# An antibody Fv at the helix and loop of a DUF5615 protein

A tyrosine stood at the end of a helix, where the chain turned into a loop, and marked the site on the target, a bacterial DUF5615 domain-containing protein.

Target sequence: MKLLLDQNISRKLVKKLQNLFPETNHVYLLGLQIASDEEVWNYARNNNFIIVTQDSDFYERSLVYGYQVKIIWLRTGNTTTQNIEQILIKHHKDILMLEKDETLGCLQIY

Starting antibody Fv: VH: QVQLQESGPGLVKPSETLSLTCTVSGFSVSDAGIHWVRQAPGKGLEWLGVITSRGYTVYNTPFTSRLTISVDTSKNQFSLKLSSVTAADTAVYYCARIGKGFTMHWGQGTLVTVSS VL: EIVLTQSPDFQSVTPKEKVTITCRASQSVEKYLHWYQQKPDQSPKLLIKHANKLESGIPSRFSGSGSGTDFTLTINSLEAEDAATYYCQQNWSEFLTFGQGTKLEIK

Folding the sequences together gives this model.
């Protein structure tokens, strides 16, 4: 499973998540920090990333494009990097299901 | 049960603005895109654009200068405005919902005639 | 823009016969190809989603196949009620497109 962390999520999580989510990356580390949402979406699609975001913008795209890119939408509000780490680890099995099940497009985590 | 209903005037004069409303019920508007599709008499289906409840909007390229799609989530209403209409814009106009797992629901459609 | 080309444009068919309708995409849409039926004065009705998945409530005589650029809708034993216009539609690209339609009539 490859996660692509959006710019509003700490890039420190890349290293912390390597055990469960090998090949996880961050838009900043890929030089996409000023890219449009469409450019980030296309990169994720072409490279088989699951986008992790705190904003609704990628979820909105997934409603239109039939789950070409899988989305993890963190609906936690303002929270710590440590809490985001624990949330992603806790939901590891749900993320596996999201990746494998063609009928699933977005995992919303509150 | 999911329902979509188009409404608006059936007759519009050339050069004026065509204005339609799609009223929806039976689903959460936050979990779907609302599409607008039209069909000229005896012709095929033509996709106009899509909007989500948060305002994410895509317009089909030929319509980008004339088309506005909007949402009022407090009323569960989606609106379409097409400016500078001609006889070529005479069609049945549909709103349609595509939801999770590609579930598809169509309104009944409304005929709009552009005529003097 | 992804152009969908259906074949044939029109077909007159005897009841109980097998009917095939094809849809070709100008570029790959993977499996993001769907089939609709439209009867006169009615809204389109989804038959097949994601190339080969039958929508709930649709008779099993309808089936779909294909991926990438070449797709087929099959009606294995045509019934009189199947006289309609059929459309393919893709949602792979940012802009959704429909095929031009295939009209089936009963002989």
């Amino acid at each position: 499973m490859k996660l692509l962390l959006d710019q509003n999520i700490s890039r420190k999580l890349v290293k912390k998540l390597q055990n469960l989510f090998p090949e996880t990356n961050h838009v900043y580390l890929l030089g996409l920090q000023i890219a449009s949402d469409e450019e980030v979406w296309n990169y994720a699609r072409n490279n088989n990333f699951i986008i992790v975001t705190q904003d609704s913008d990628f979820y909105e795209r997934s409603l239109v494009y039939g789950y070409q890119v899988k989305i993890i939408w963190l609906r936690t509000g303002n929270t710590t990097t440590q809490n985001i780490e624990q949330i992603l680890i806790k939901h590891h099995k749900d993320i596996l299901m999201l990746e494998k099940d063609e009928t699933l497009g977005c995992l919303q985590i509150y | 049960q999911v329902q979509l209903q188009e409404s608006g005037p059936g007759l519009v004069k050339p050069s004026e603005t065509l204005s339609l409303t799609c009223t929806v019920s039976g689903f959460s508007v936050s979990d779907a895109g609302i599409h607008w599709v039209r069909q000229a008499p005896g012709k095929g289906l033509e996709w106009l654009g899509v909007i989500t409840s948060r305002g994410y909007t895509v317009y089909n390229t030929p319509f980008t200068s004339r088309l506005t799609i909007s949402v009022d989530t407090s009323k569960n209403q989606f609106s379409l405005k097409l400016s500078s209409v001609t006889a070529a814009d005479t069609a049945v106009y549909y709103c349609a919902r595509i939801g999770k797992g590609f579930t598809m629901h169509w309104g009944q459609g409304t005929l709009v005639t552009v005529s003097s | 823009e992804i152009v969908l080309t259906q074949s044939p444009d029109f077909q007159s068919v005897t009841p109980k016969e097998k009917v095939t309708i094809t849809c070709r995409a100008s570029q790959s849409v993977e499996k993001y190809l769907h089939w609709y039926q439209q009867k006169p004065d009615q809204s389109p009705k989804l038959l097949i989603k994601h190339a080969n998945k039958l929508e709930s409530g649709i008779p099993s005589r309808f089936s779909g196949s294909g991926s990438g650029t070449d797709f087929t809708l099959t009606i294995n034993s045509l019934e009189a009620e199947d006289a309609a216009t059929y459309y393919c539609q893709q949602n792979w690209s940012e802009f959704l497109t429909f095929g031009q339609g295939t009209k089936l009539e009963i002989k």

All structures and outcomes came from comparing predicted interfaces, not from measurement. Numbering ran sequentially along each chain. Binder residues are labelled heavy or light; unlabelled ones, like that tyrosine, Tyr65, belong to the target. Each candidate was built on the baseline, the best design up to that point.

## The loops around the helix

The first candidate combined heavy p.Ile98Asp and light p.Lys31Gln. The isoleucine had grazed Leu63, and the lysine had formed a salt bridge with Glu102. Predicted affinity came out far behind the baseline. No reliable binding arrangement emerged, perhaps because a charge had been placed beside nonpolar residues, an ion pair removed, or both.

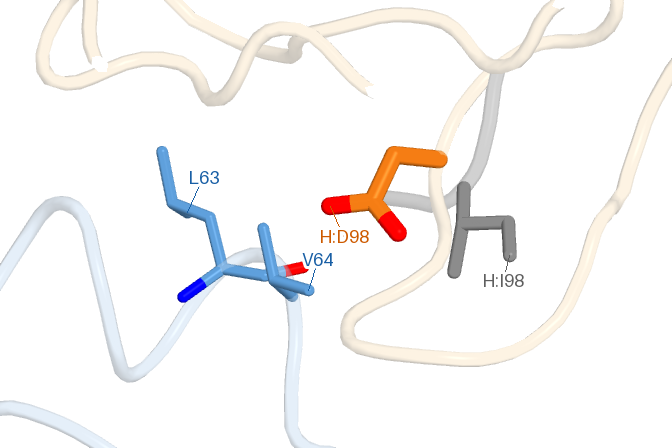
Heavy p.Ile98Asp overlaid on the baseline pose near Leu63 and Val64, with the old side chain gray, the new one orange and target residues blue. Only one of the repeated predictions is pictured each time, with dashes for its possible hydrogen bonds; the text goes by what most predictions agree on, which may be fewer bonds.

Light p.Phe95Pro replaced a CDR3 residue that had no persistent target contact. This candidate won on predicted affinity and became the baseline. Proline made no lasting contact either, but light Asn91 gained a hydrogen bond to the Val64 backbone and light Glu94 a salt bridge with Arg61, while heavy Tyr56 left Val64. Proline restricts the backbone and may have held its neighbours in useful positions.

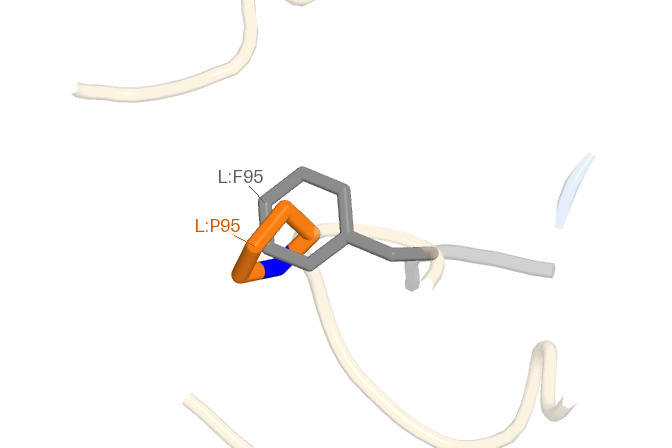
Light p.Phe95Pro, with no target residue near enough to be drawn.

Heavy p.Tyr56Asn came with light p.Glu94Gln. The tyrosine had lain against Glu60 and Arg61, hydrogen-bonding to the latter; the glutamate had paired with Arg61 and touched Tyr65, close to the like-charged Glu38. The predicted effect on binding was negative. Asparagine hydrogen-bonded to Glu60 and glutamine to Tyr65, but these neutral amides apparently could not make up for the lost ring and charge.

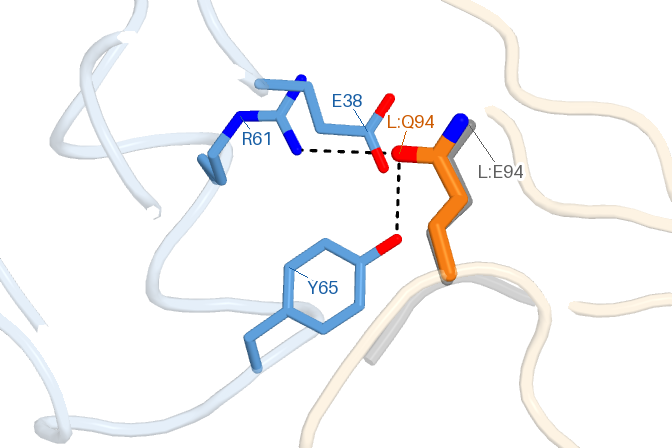
Light p.Glu94Gln beside target Glu38, Arg61 and Tyr65.

Heavy p.Asp31Glu and heavy p.Ile98Thr replaced an aspartate hydrogen-bonded to Tyr59 and the isoleucine near Leu63. In the model, they left the binder no better or worse at binding, and neither was kept. Glutamate only skimmed Tyr59 and Leu63, whereas threonine bonded to the Leu63 backbone and heavy Phe102 settled against Leu63, Gly66 and Tyr67. Gains and losses may have cancelled.

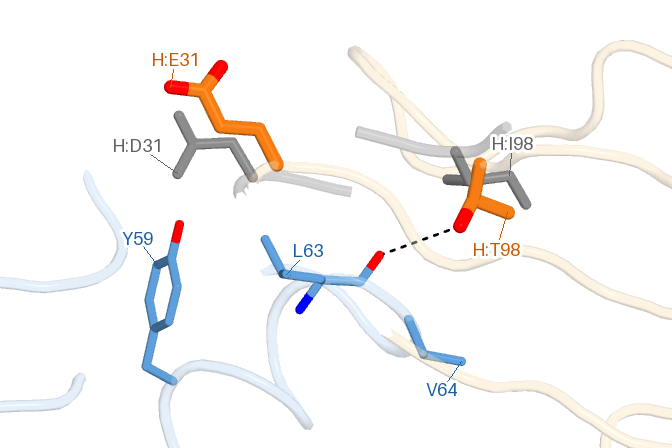
Heavy p.Asp31Glu and p.Ile98Thr with target Tyr59, Leu63 and Val64.

## Light CDR3 beside Tyr65

Light p.Glu94Phe changed only the glutamate that met Arg61 and Tyr65. Set against the baseline, computed affinity came out behind. Phenylalanine rested on Val64 and Tyr65 and bonded to the latter through its backbone, but the salt bridge disappeared, as did the packing of light Trp92 against Gln68 and light Leu96 against Tyr65. The added nonpolar surface seemingly did not repay those losses.

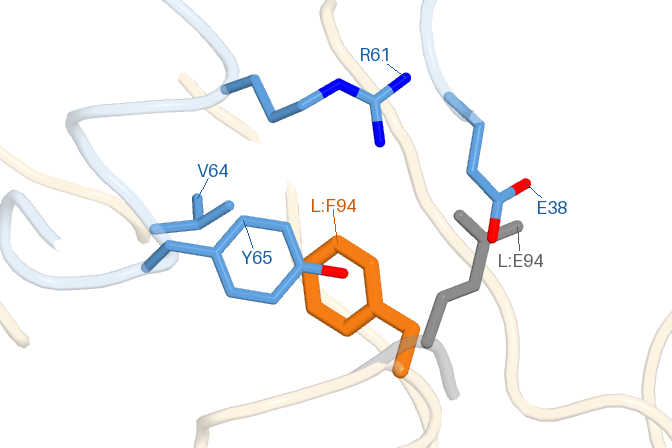
Light p.Glu94Phe among target Glu38, Arg61, Val64 and Tyr65.

Light p.Trp92Tyr was paired with light p.Glu94Asp, which shortened Arg61's partner. The tryptophan had touched Arg45 and Gln68, its backbone hydrogen-bonding to both. The candidate lost on predicted affinity. Tyrosine held Arg45 and bonded to Asn46 but gave up Gln68; aspartate bonded to Tyr65 without pairing with Arg61. A looser hold on Gln68 and Arg61 was a plausible cause, though neither substitution was isolated.

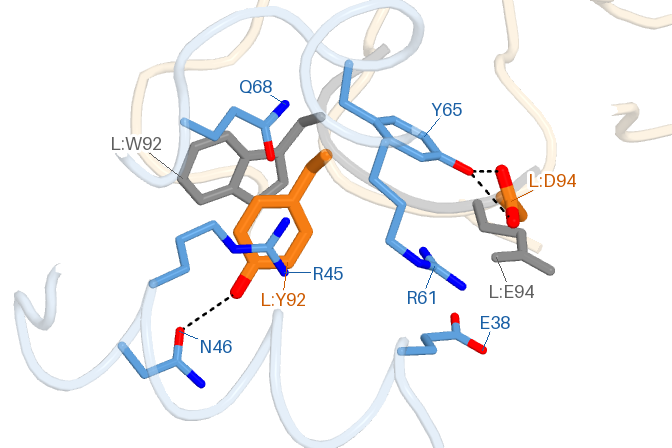
Light p.Trp92Tyr and p.Glu94Asp with target Glu38, Arg45, Asn46, Arg61, Tyr65 and Gln68.

## The flanks at Gln68 and Glu60

Heavy p.Ser30Ile accompanied light p.Tyr32Val. The serine had brushed Tyr59 and Leu63, while the tyrosine had leaned on Gln68 and hydrogen-bonded to its backbone. The modelled effect on binding was negative. Isoleucine remained peripheral, and valine touched Gln68 without the hydrogen bond, suggesting that the smaller light-chain residue was the likelier liability.

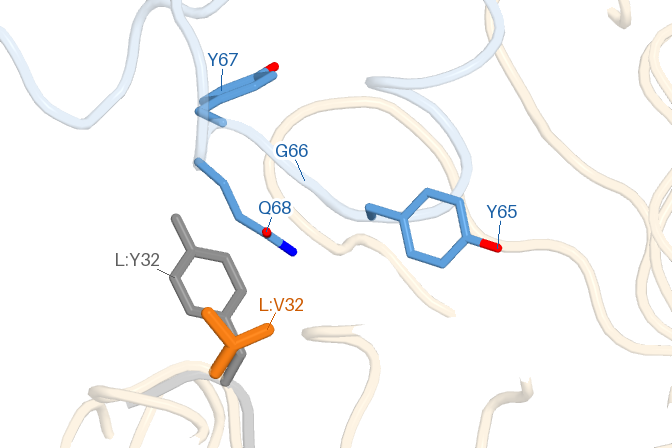
Light p.Tyr32Val facing target Tyr65, Gly66, Tyr67 and Gln68.

Heavy p.Val50Leu and heavy p.Arg54Tyr both altered CDR2. The valine had sat against Val64, and the arginine against Glu60, near the like-charged Arg75. In the model, the pair left the binder far worse at binding, with no dependable pose. Leucine may have crowded Val64, or the acidic Glu60 may have needed a positive neighbour.

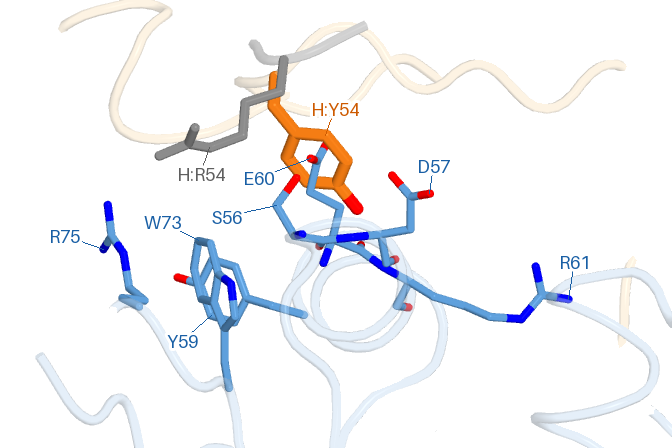
Heavy p.Arg54Tyr overlaid on the baseline pose, near target residues including Tyr59, Glu60, Trp73 and Arg75.

Heavy p.Lys100Ala was combined with light p.Glu94Asp. The lysine had lain along Tyr59, and the glutamate had engaged Arg61 and Tyr65. Predicted affinity fell behind the baseline. Alanine scarcely reached Tyr67, while aspartate this time kept the salt bridge and hydrogen-bonded to Tyr65. Lost lysine packing or the shorter acid could have been responsible; retaining the ion pair was evidently not enough.

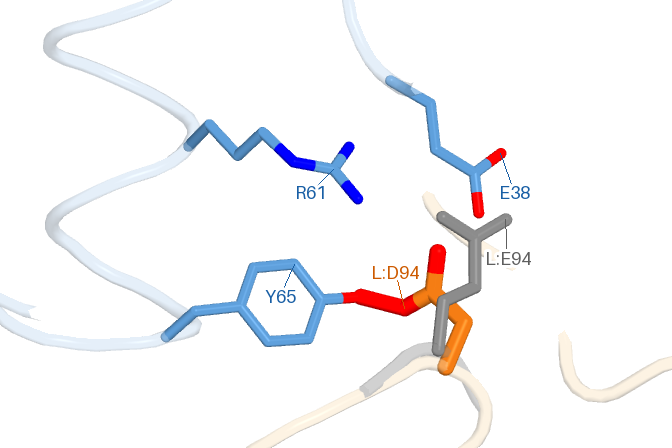
Light p.Glu94Asp beside target Glu38, Arg61 and Tyr65.

Light p.Tyr32His and light p.Glu94Trp replaced the tyrosine bonded to Gln68 and the glutamate paired with Arg61. The candidate lost heavily on computed affinity. The new rings still touched Gln68 and Tyr65 respectively, but those polar links vanished, along with the bond from light Asn91 to Val64. Aromatic contact alone appeared to be a poor replacement.

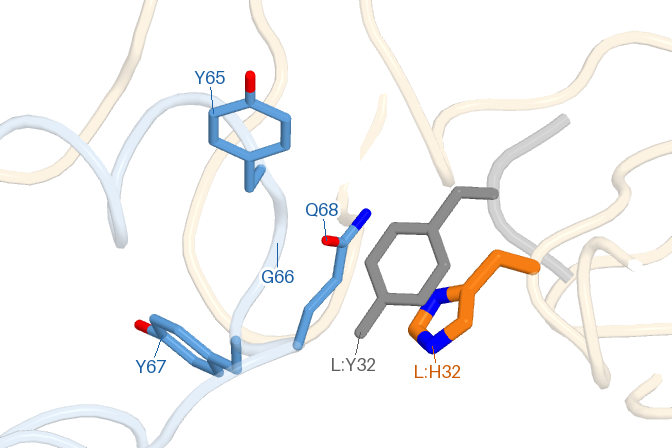
Light p.Tyr32His alongside the target stretch from Tyr65 to Gln68.

Heavy p.Tyr56Glu and light p.Tyr32Met removed a tyrosine from each chain, the first lying on Glu60 and Arg61, the second on Gln68. The predicted effect on binding was strongly negative. The complex could not be placed with confidence, so repulsion between the new glutamate and Glu60, compounded by the loss of both rings, remained a conjecture.

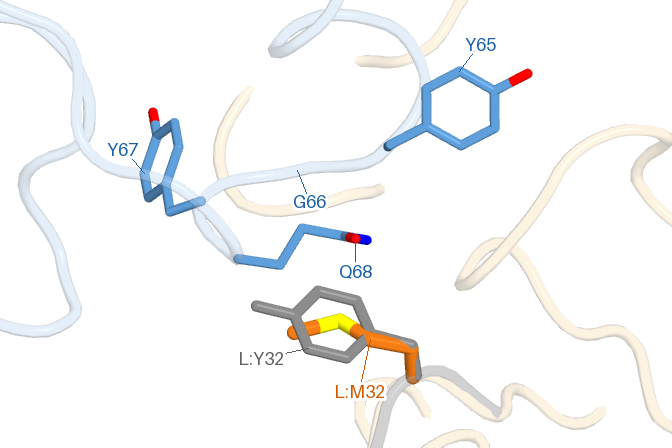
Light p.Tyr32Met overlaid on the baseline pose, with target Tyr65 through Gln68.

## Both chains at the end of the helix

Heavy p.Lys100Pro came with light p.Trp92Tyr. The lysine had contacted Tyr59, and the tryptophan Arg45 and Gln68. In the model, the binder appeared better at binding, and both substitutions entered the baseline. Proline nestled against Tyr67 and Thr103, while tyrosine retained Arg45. Heavy His35 and heavy Tyr56 closed on Val64, although light Tyr32 and light Asn91 lost their bonds to the Gln68 and Val64 backbones. Proline may have reshaped heavy CDR3 favorably, but the gain belonged to the pair.

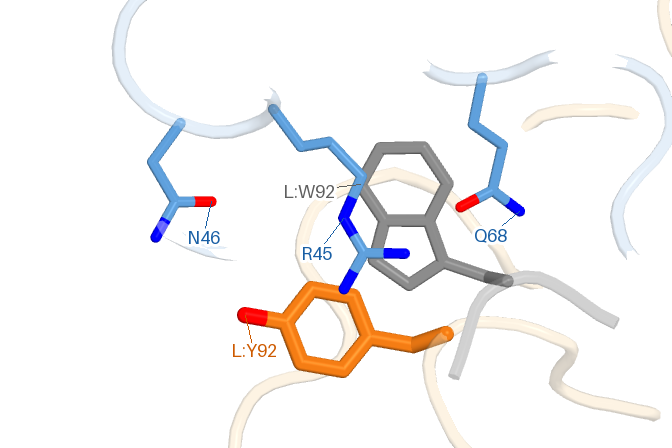
Light p.Trp92Tyr with target Arg45, Asn46 and Gln68.

Heavy p.His35Leu was joined by light p.Glu94Val. The histidine had touched Val64 and bonded to its backbone; the glutamate now rested on Tyr65, bonding through its own backbone. Modelled affinity came out behind the baseline. Leucine found no stable contact, valine kept only the packing, and heavy Gly101 lost a backbone bond with Gly66. Replacing polar groups with hydrocarbon may have loosened the fit around the helix end.

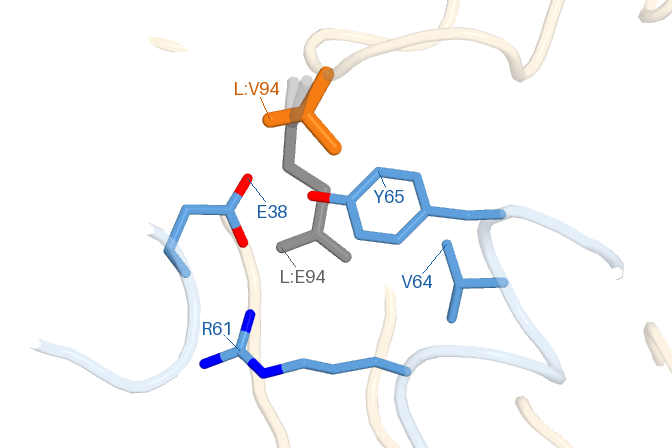
Light p.Glu94Val among target Glu38, Arg61, Val64 and Tyr65.

Heavy p.Thr52Asn and light p.Leu96Ile changed a threonine that had hydrogen-bonded to Glu60 and touched Leu63, and a leucine that had grazed Tyr65. The candidate lost by a wide margin on predicted affinity. Isoleucine met Tyr65 more fully, but asparagine bonded to the Glu60 backbone and left Leu63, and heavy Asp31 released Tyr59. Threonine's compact pairing of hydroxyl and methyl groups probably suited this mixed surface better.

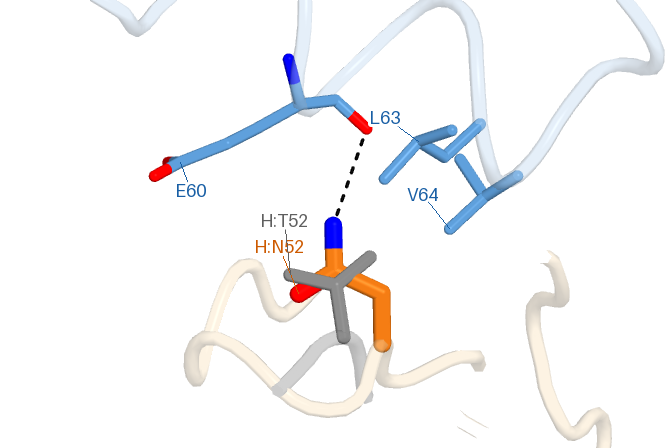
Heavy p.Thr52Asn against target Glu60, Leu63 and Val64.

Light p.Tyr32Met was tried with light p.Ser93Tyr. The original tyrosine had spanned Arg45 and Gln68, while the serine had hardly reached Tyr65. The computed effect on binding was sharply negative. Methionine held only Gln68, the new tyrosine merely skirted Glu38, Asn42 and Arg45, and backbone bonds from heavy Gly101 and light Glu94 were lost. A well-seated ring had seemingly been traded for one with little to hold.

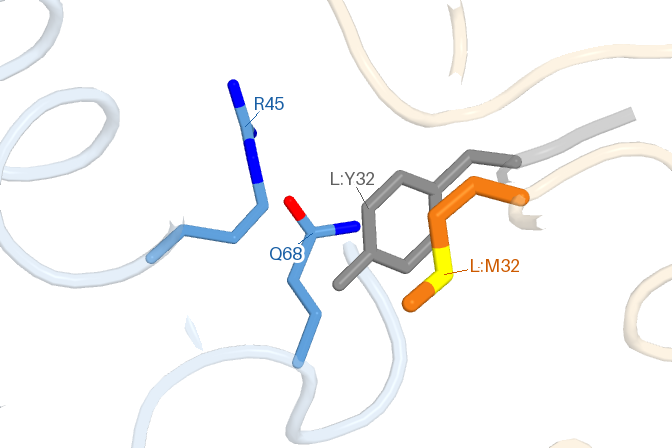
Light p.Tyr32Met beside target Arg45 and Gln68.

Heavy p.Ala32Ser and light p.Leu96Phe replaced residues in glancing contact with Leu63 and Tyr65, respectively. In the model, they left the binder better at binding, and both were kept. Phenylalanine pressed against Val64 and Tyr65, while serine only brushed Leu63 and Tyr67. The backbones of heavy Ser30 and heavy Asp31 gained bonds to Tyr59 and Tyr67 respectively, as heavy Asp31 left Tyr59 and heavy His35 left Val64. Fuller nonpolar packing and a shifted heavy CDR1 could each have contributed.

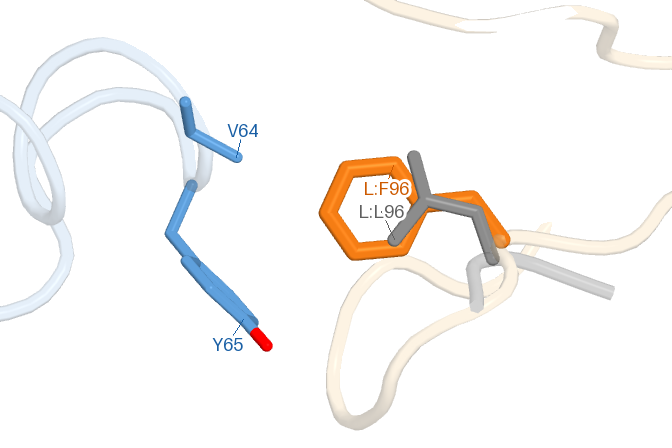
Light p.Leu96Phe against target Val64 and Tyr65.

## The interface as a whole

That candidate was the best overall, with a confidently modelled interface and far better predicted binding than the start. It carried heavy p.Ala32Ser and p.Lys100Pro, and light p.Trp92Tyr, p.Phe95Pro and p.Leu96Phe.

Final design: VH: QVQLQESGPGLVKPSETLSLTCTVSGFSVSDSGIHWVRQAPGKGLEWLGVITSRGYTVYNTPFTSRLTISVDTSKNQFSLKLSSVTAADTAVYYCARIGPGFTMHWGQGTLVTVSS VL: EIVLTQSPDFQSVTPKEKVTITCRASQSVEKYLHWYQQKPDQSPKLLIKHANKLESGIPSRFSGSGSGTDFTLTINSLEAEDAATYYCQQNYSEPFTFGQGTKLEIK

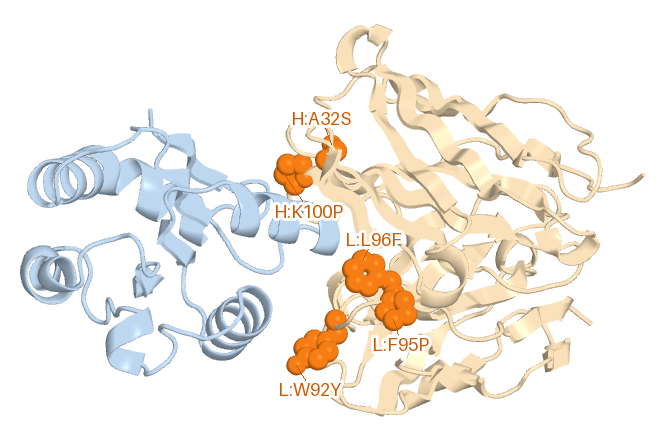
The whole final complex, with the target pale blue, the binder pale orange and side chains that differ from the start as orange spheres.

The predictions favored nonpolar and aromatic cover for Val64 and Tyr65, supplied by heavy Val50, heavy Tyr56, heavy Val58 and light Phe96. On one flank they favored a small hydroxyl and a positive charge for Glu60, from heavy Thr52 and heavy Arg54. On the other, light Tyr32 and light Tyr92 laid rings against Arg45, while light Asn91 hydrogen-bonded to Gln68 and the Tyr65 backbone. Proline was favored at light 95, apparently for loop shape, and accompanied a gain at heavy 100, where it met Tyr67.

The predictions also favored keeping light Glu94 beside Tyr65 and light Tyr32 beside Gln68: every candidate that replaced either fell behind, even though the glutamate's salt bridge was absent from the final design. They argued against acids at heavy 56 and heavy 98, an amide at heavy 52, and extra bulk at heavy 50 combined with loss of charge at heavy 54, although each of these cautions rested on paired substitutions.